# Tuning a nanobody against a bacterial Rieske domain protein

The starting design is a 124-residue nanobody that meets its target, a bacterial Rieske domain-containing protein, with its three CDR loops and part of its framework.

Target: MKKIYLCRKSEVTRENPFVFNLNHREQIVLFSTTERYFAVENRYPYAGANLHEGIVENKILMCVWRGWRFDLESGQCLNEYRTRLKTYPVFTENDKLFLVISTS

Starting design: QVQLVESGGGLVQAGDSLTLSCAASGRTSSIIIVGWFRQHPGKEREFVASIRWSSGDTYYADSVKGRFTISRDDVKNMVYLQMNSLKPEDTAVYYCAAVARLPGYSEGRTSAYWGQGTQVTVSS

Numbering runs sequentially along each chain, and target residues are always labelled as such. CDR2 lies against target Trp65 and Arg66, while CDR1 and framework Phe37 cover target Val64. CDR3 reaches from target Glu15 and Pro17 to target His52 and Ile55.

Nothing here is measured: every structure and every effect is predicted. Each design is built from the best so far, called the reference, and its substitutions are kept only if it improves on that reference.

## CDR2 and the middle of CDR3

The first design combines S50Y and V99K. In CDR2, Ser50 touches target Trp65 and hydrogen-bonds to its backbone; in CDR3, Val99 rests on target Glu53 and Val64. The pair appears detrimental to predicted binding. No reliable pose emerges to explain why.

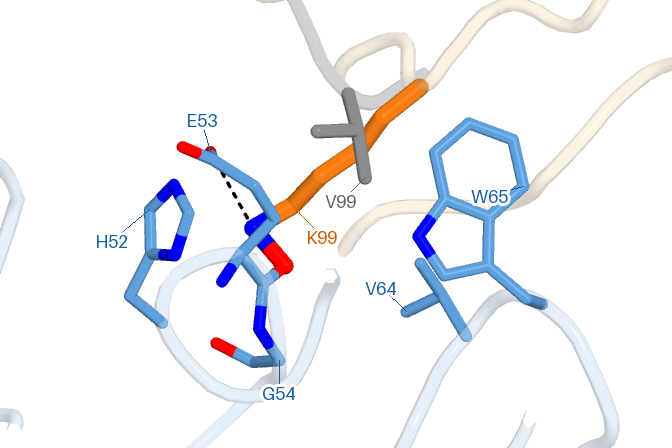
V99K near target Glu53 and Val64, with the old side chain gray, the new one orange and target residues blue. The close-ups each come from a single predicted structure, whose polar contacts are dashed; the description keeps to bonds found in a majority of the models.

The next design repeats S50Y and V99K and adds G108L, at a CDR3 glycine whose backbone bonds to target His52. This set seems to help predicted binding greatly and becomes the reference.

The nanobody shifts. Leu108 meets target Val19. Tyr50 lies across target Met62, Val64 and Gly67 and hydrogen-bonds to that stretch of backbone. Lys99 runs along target Glu53 to Ile55, bonding to the backbone of target His52 and Gly54. Framework Glu44 and Arg45 now reach target Asn58 and Glu57, while Phe47 leaves target Trp65 and Arg66.

Only G108L separates this design from the previous one, so leucine makes the difference in this background. It plausibly supplies a hydrophobic anchor that lets the other two side chains settle.

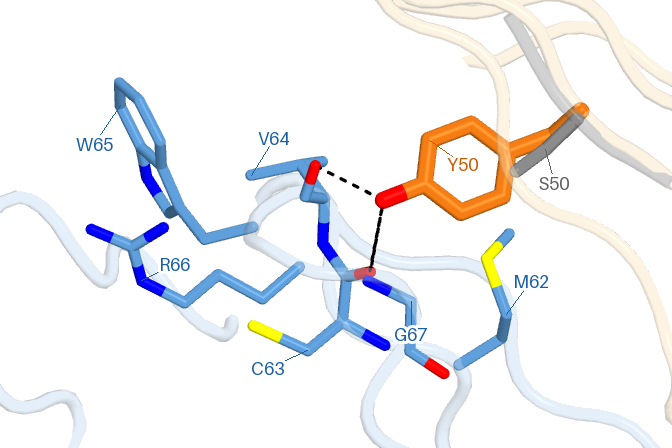
S50Y beside target Met62 to Gly67, with the old binder laid onto the new pose.

Y50M, Y59R and R109K replace that tyrosine, a CDR2 ring resting on target Arg66 and Gly67, and an arginine bonded to the backbone of target Glu11. If they are applied, binding is expected to fall steeply. The pose is uncertain, but methionine lacks tyrosine's hydroxyl, and Arg59 may be repelled by target Arg66.

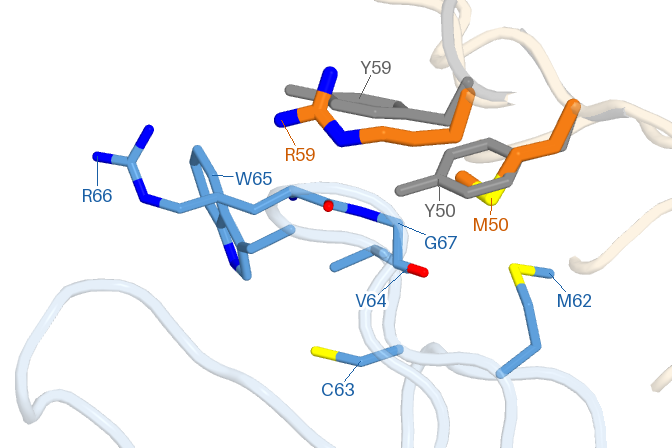
Y50M and Y59R overlaid on the reference pose, by target Met62 to Gly67.

Y59W enlarges the ring on target Arg66 and Gly67, while T110L and S111T alter CDR3 residues bonded to target Asn16; Thr110 also bonds to the backbone of target His52. Computed against the reference, the outcome is strongly negative. Trp59 moves to target Trp65, and Thr111 keeps its bond. Leu110 touches target His52 and Glu53 without hydrogen bonding, and the framework contacts with target Glu57 and Asn58 disappear. These losses may outweigh a new salt bridge from Arg52 to target Glu53.

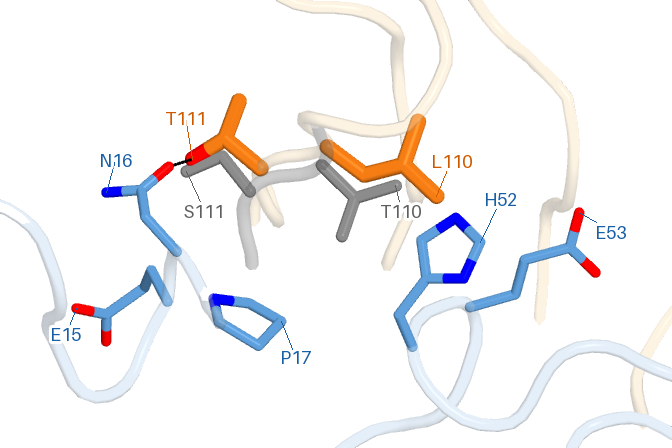
T110L and S111T near target Asn16, His52 and Glu53.

## The patch around target Val19

Y50S removes the ring from target Met62, Y105R changes a CDR3 residue with no lasting contact, and L108Y replaces the leucine on target Val19. The calculation suggests poorer binding. Neither Ser50 nor Arg105 holds the target steadily. Tyr108 reaches further, adding target Gln27 and His52 and a bond to target Arg43, but Lys99 loses target Ile55. The added contacts apparently do not repay the losses.

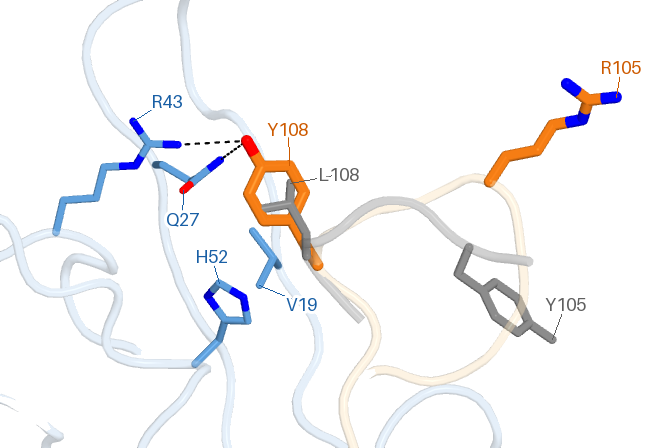
L108Y and Y105R, shown with target Val19, Gln27, Arg43 and His52.

A98T alters a CDR3 alanine grazing target Ile55, and L108F again replaces the partner of target Val19. Together they appear detrimental to modelled binding. Thr98 still only grazes, while Phe108 spreads onto target Gln27 and His52. Lys99 loses target Ile55 once more, hinting that a ring at 108 nudges the loop out of place.

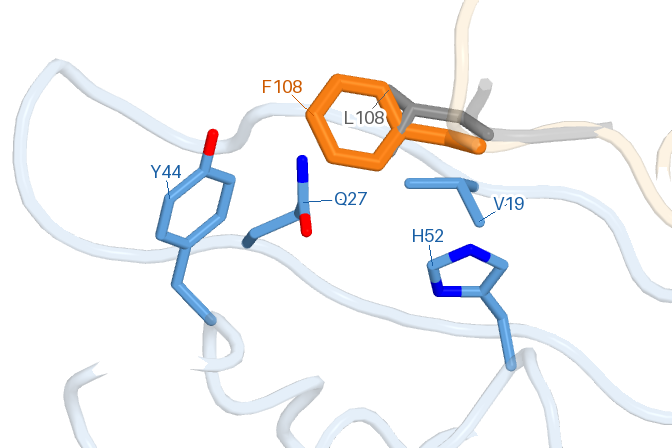
L108F among target Val19, Gln27, Tyr44 and His52.

R52L changes a CDR2 arginine that brushes target Val64 and Trp65; L108I and R109L change the contacts with target Val19 and Glu11. The trio seems to hurt predicted binding badly, and no dependable pose results. Isoleucine branches closer to the backbone than leucine and may fit differently, though its effect is not isolated.

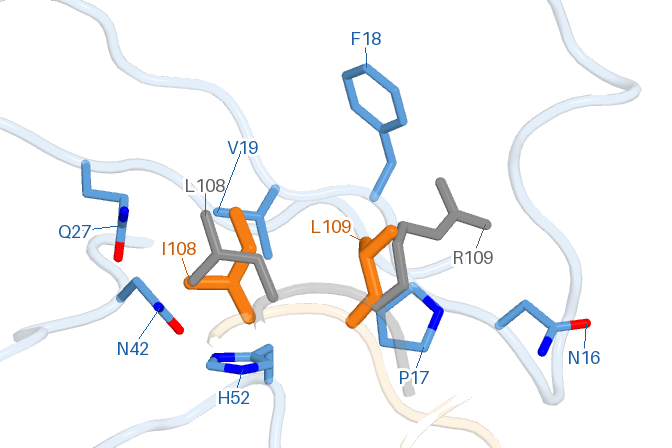
L108I and R109L overlaid on the reference pose, near target Pro17, Val19 and His52.

Y50S and L108D replace the side chains covering target Met62 and Val19. With both applied, binding is predicted to drop sharply. The nanobody's placement is unresolved; probably serine is too short to replace the ring, and aspartate is costly to bury against valine.

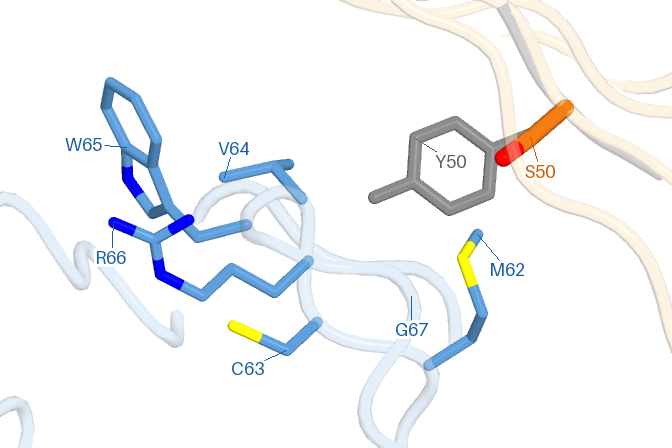
Y50S overlaid on the reference pose, beside target Met62 to Gly67.

## Around target Glu53 and Val64

I32L in CDR1 and R101E in CDR3 change two partners of target Glu53, the latter a salt bridge, while Y50F removes the hydroxyl near the backbone of target Cys63. The computed outcome is strongly negative, with no settled pose. Lost hydrogen bonding is one plausible cause, but this design cannot separate the three substitutions.

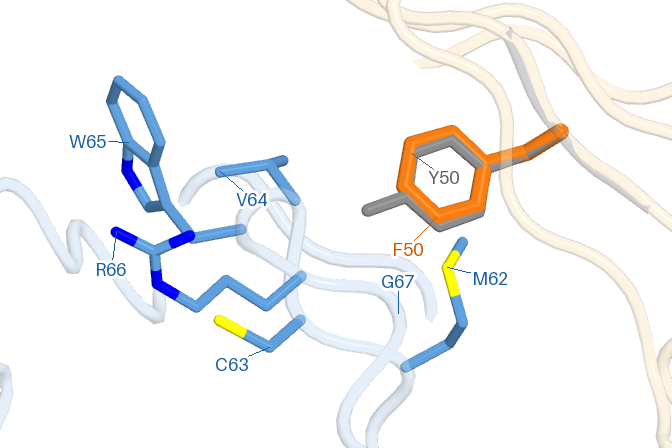
Y50F overlaid on the reference pose, near target Cys63, Val64 and Gly67.

I33V trims a CDR1 contact with target Ile55 and Val64, and K99Y replaces the lysine bonded to target His52 and Gly54. Modelling suggests much poorer binding and gives no trustworthy pose. A rigid ring probably cannot reach backbone carbonyls as lysine's flexible, charged tip does.

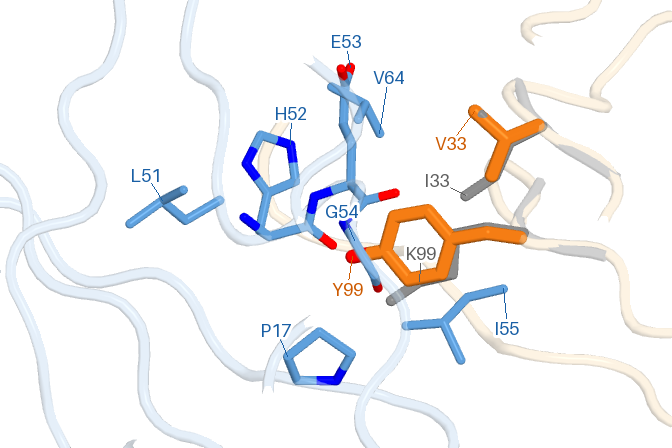
K99Y and I33V overlaid on the reference pose, by target His52 to Ile55 and Val64.

Y50R and R52Y alter CDR2 where it faces target Val64, and A112K replaces a CDR3 alanine paired backbone to backbone with target Glu15. They appear highly detrimental to predicted binding. Without a clear pose the cause stays open, although arginine may be a poor match for the nonpolar surface under Tyr50.

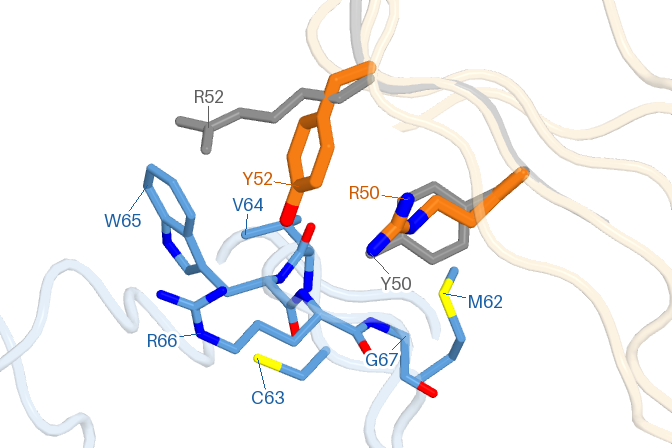
Y50R and R52Y overlaid on the reference pose, along target Met62 to Gly67.

## CDR3 and its neighbours, from target Glu15 to His52

L108R and R109G change the residues meeting target Val19 and Glu11. They seem to hurt modelled binding severely, leaving the pose in doubt. A charge likely suits the valine poorly, and glycine may loosen the loop.

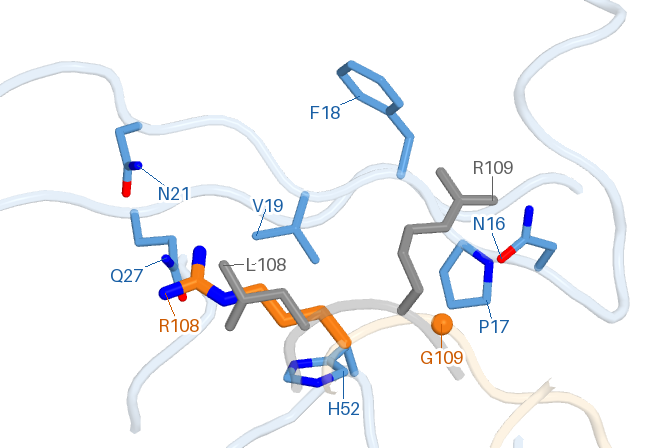
L108R and R109G near target Pro17, Val19 and Gln27.

Y50S and L108Y return, at the contacts with target Met62 and Val19, now with E107Y, where the backbone bonds to target His52. If these are applied, binding is expected to go far down. No firm pose remains. The earlier version with Y105R kept one, so E107Y or the absence of Arg105 may account for the difference.

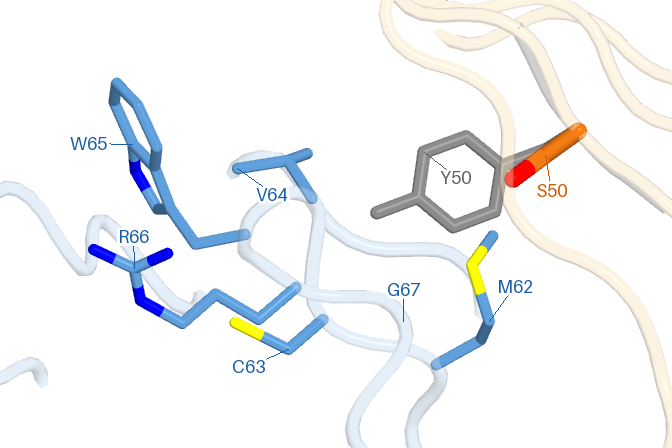
Y50S overlaid on the reference pose, facing target Met62, Val64 and Gly67.

R52M changes the light contact with target Val64, while K99R and T110S conservatively replace two residues bonded to the backbone of target His52. Against the reference, the computed result is strongly negative. Met52 rests on target Val64, which Tyr50 leaves. Arg99 keeps the bond to target Gly54 but trades target His52 for Glu15. Ser110 still bonds to target His52, yet no longer lies against it or bonds to target Asn16. Exact side-chain shape may matter here as much as chemical class.

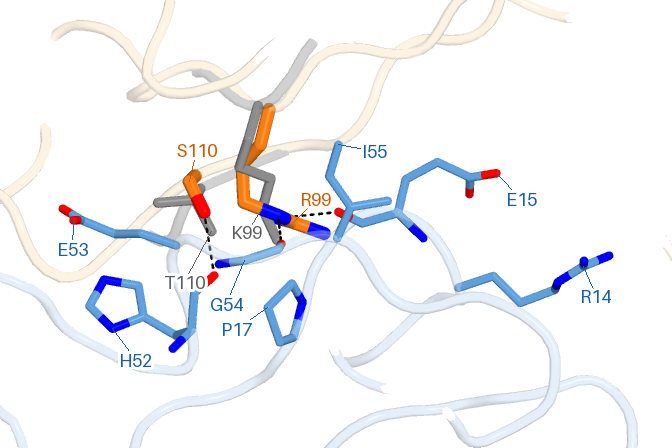
K99R and T110S among target Glu15, Pro17, His52 and Gly54.

R101E reverses the charge paired with target Glu53, and S111R replaces the serine bonded to target Asn16. The calculation suggests essentially unchanged binding, so the reference stays. Glu101 now sits near a like charge, Arg111 simply leans on target Asn16, and Thr110 loses its bond there. The salt bridge may be worth little, as is common near solvent, unless the substitutions offset each other.

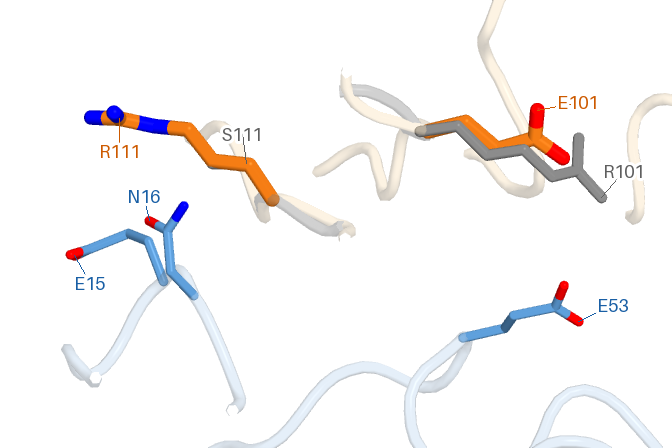
S111R and R101E with target Glu15, Asn16 and Glu53.

## The target loops under CDR2 and CDR3

Y50W enlarges the ring bonded to the backbone around target Cys63, and A112K lengthens the residue on target Glu15. The pair appears very detrimental to predicted binding. Trp50 covers much the same surface but makes no hydrogen bonds. Lys112 keeps alanine's contacts, adding a bond to target Val56 and a salt bridge with target Glu57. Since these gains do not rescue the design, tyrosine's shape and hydroxyl probably matter more.

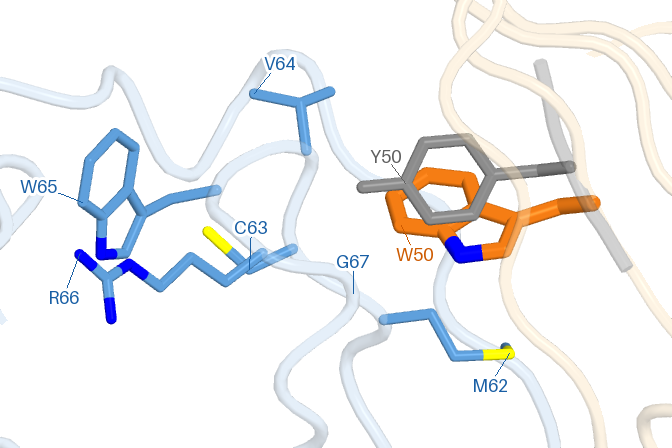
Y50W against target Met62, Cys63, Val64 and Gly67.

I32K, K99H and S111Y replace residues touching target Glu53, Gly54 and Asn16, respectively. They seem to hurt predicted binding greatly. The pose is unreliable, but histidine, shorter and mostly neutral, is unlikely to reproduce lysine's bonds.

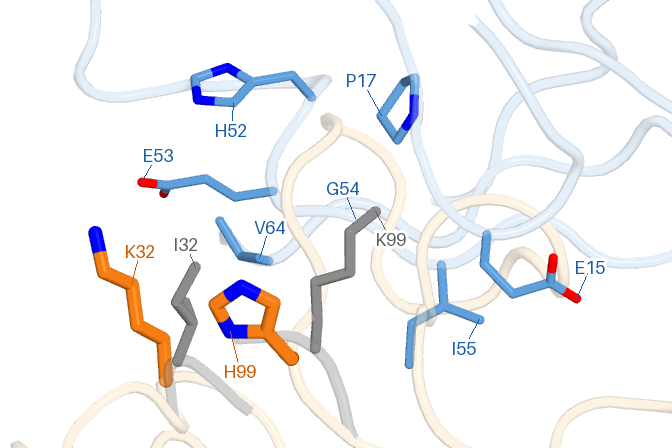
K99H and I32K overlaid on the reference pose, near target His52 to Ile55.

Y50S, K99Q and S111H change the hydrogen-bond partners of target Cys63, Gly54 and Asn16, respectively. With all three applied, binding is expected to fall markedly. No convincing pose forms, perhaps because the ring at 50 and the charge at 99 vanish together.

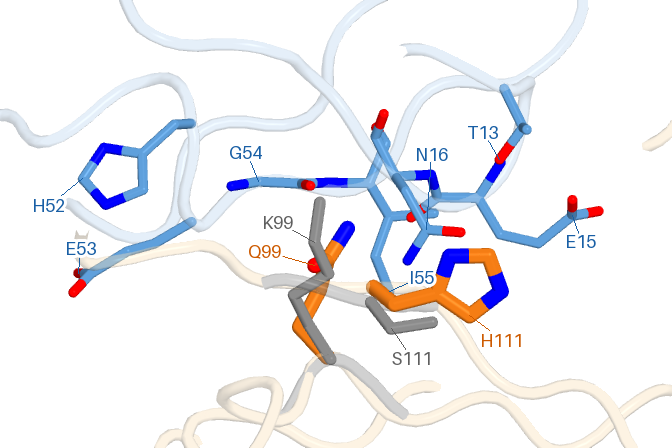
K99Q and S111H overlaid on the reference pose, by target Asn16, His52 and Gly54.

R52P replaces the arginine skimming target Val64 and Trp65, and Y105L replaces a tyrosine with no persistent contact. Modelling suggests better binding, and this design becomes the reference. Pro52 settles on target Val64, while Leu105 still has no steady partner. Tyr50 releases target Val64 but keeps its bond to target Cys63. Framework Phe37 and Trp114 gain target Glu57, with Trp114 leaving target Ile55.

Proline may stiffen CDR2 in a useful shape. Touching target Val64 is evidently not enough, since Met52 does so too, and an indirect contribution from Y105L cannot be excluded.

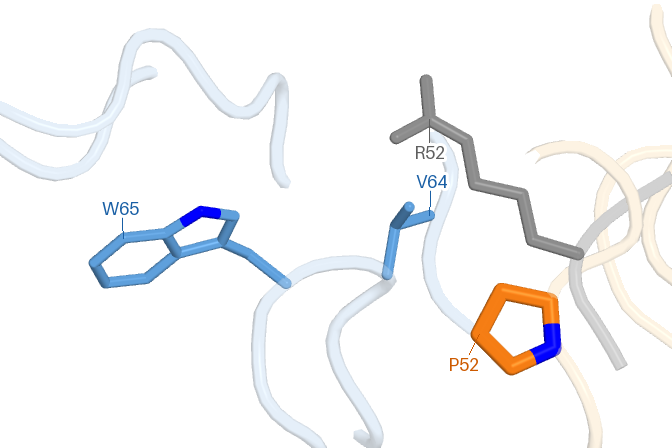
R52P beside target Val64 and Trp65.

## The whole interface

The best design carries S50Y, R52P, V99K, Y105L and G108L. It is predicted to bind far better than the start, with a confidently modelled interface.

Final design: QVQLVESGGGLVQAGDSLTLSCAASGRTSSIIIVGWFRQHPGKEREFVAYIPWSSGDTYYADSVKGRFTISRDDVKNMVYLQMNSLKPEDTAVYYCAAKARLPGLSELRTSAYWGQGTQVTVSS

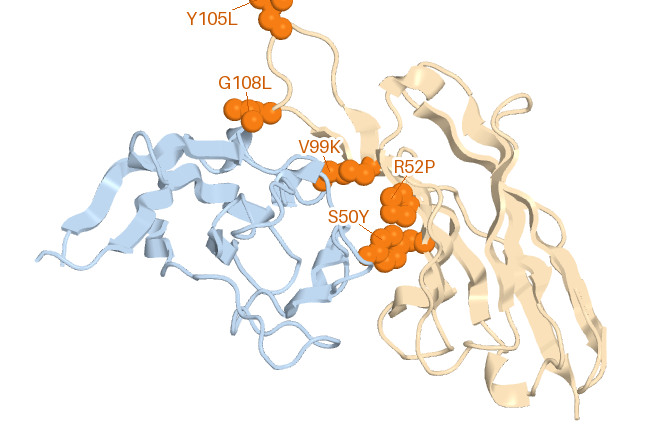
The final complex, with the target pale blue, the binder pale orange and side chains that differ from the start as orange spheres.

The predictions favor three anchors together: leucine at 108 against target Val19, tyrosine at 50 covering target Met62 and bonding to the backbone of target Cys63, and lysine at 99 reaching the backbone of target His52 and Gly54. Around them, they favor keeping Thr110 on target His52 and the framework against target Glu57 and Asn58, and adding Pro52 together with Leu105. Positions 101 and 111 tolerate at least one joint change.

Designs with aromatic or charged residues at 108 fare worse, as do all that replace Tyr50 or Lys99, even with close relatives. Those substitutions always come with others, so individual blame is tentative. Overall, the predictions favor well-fitted nonpolar contacts and hydrogen bonds to the target's backbone over extra bulk or additional salt bridges.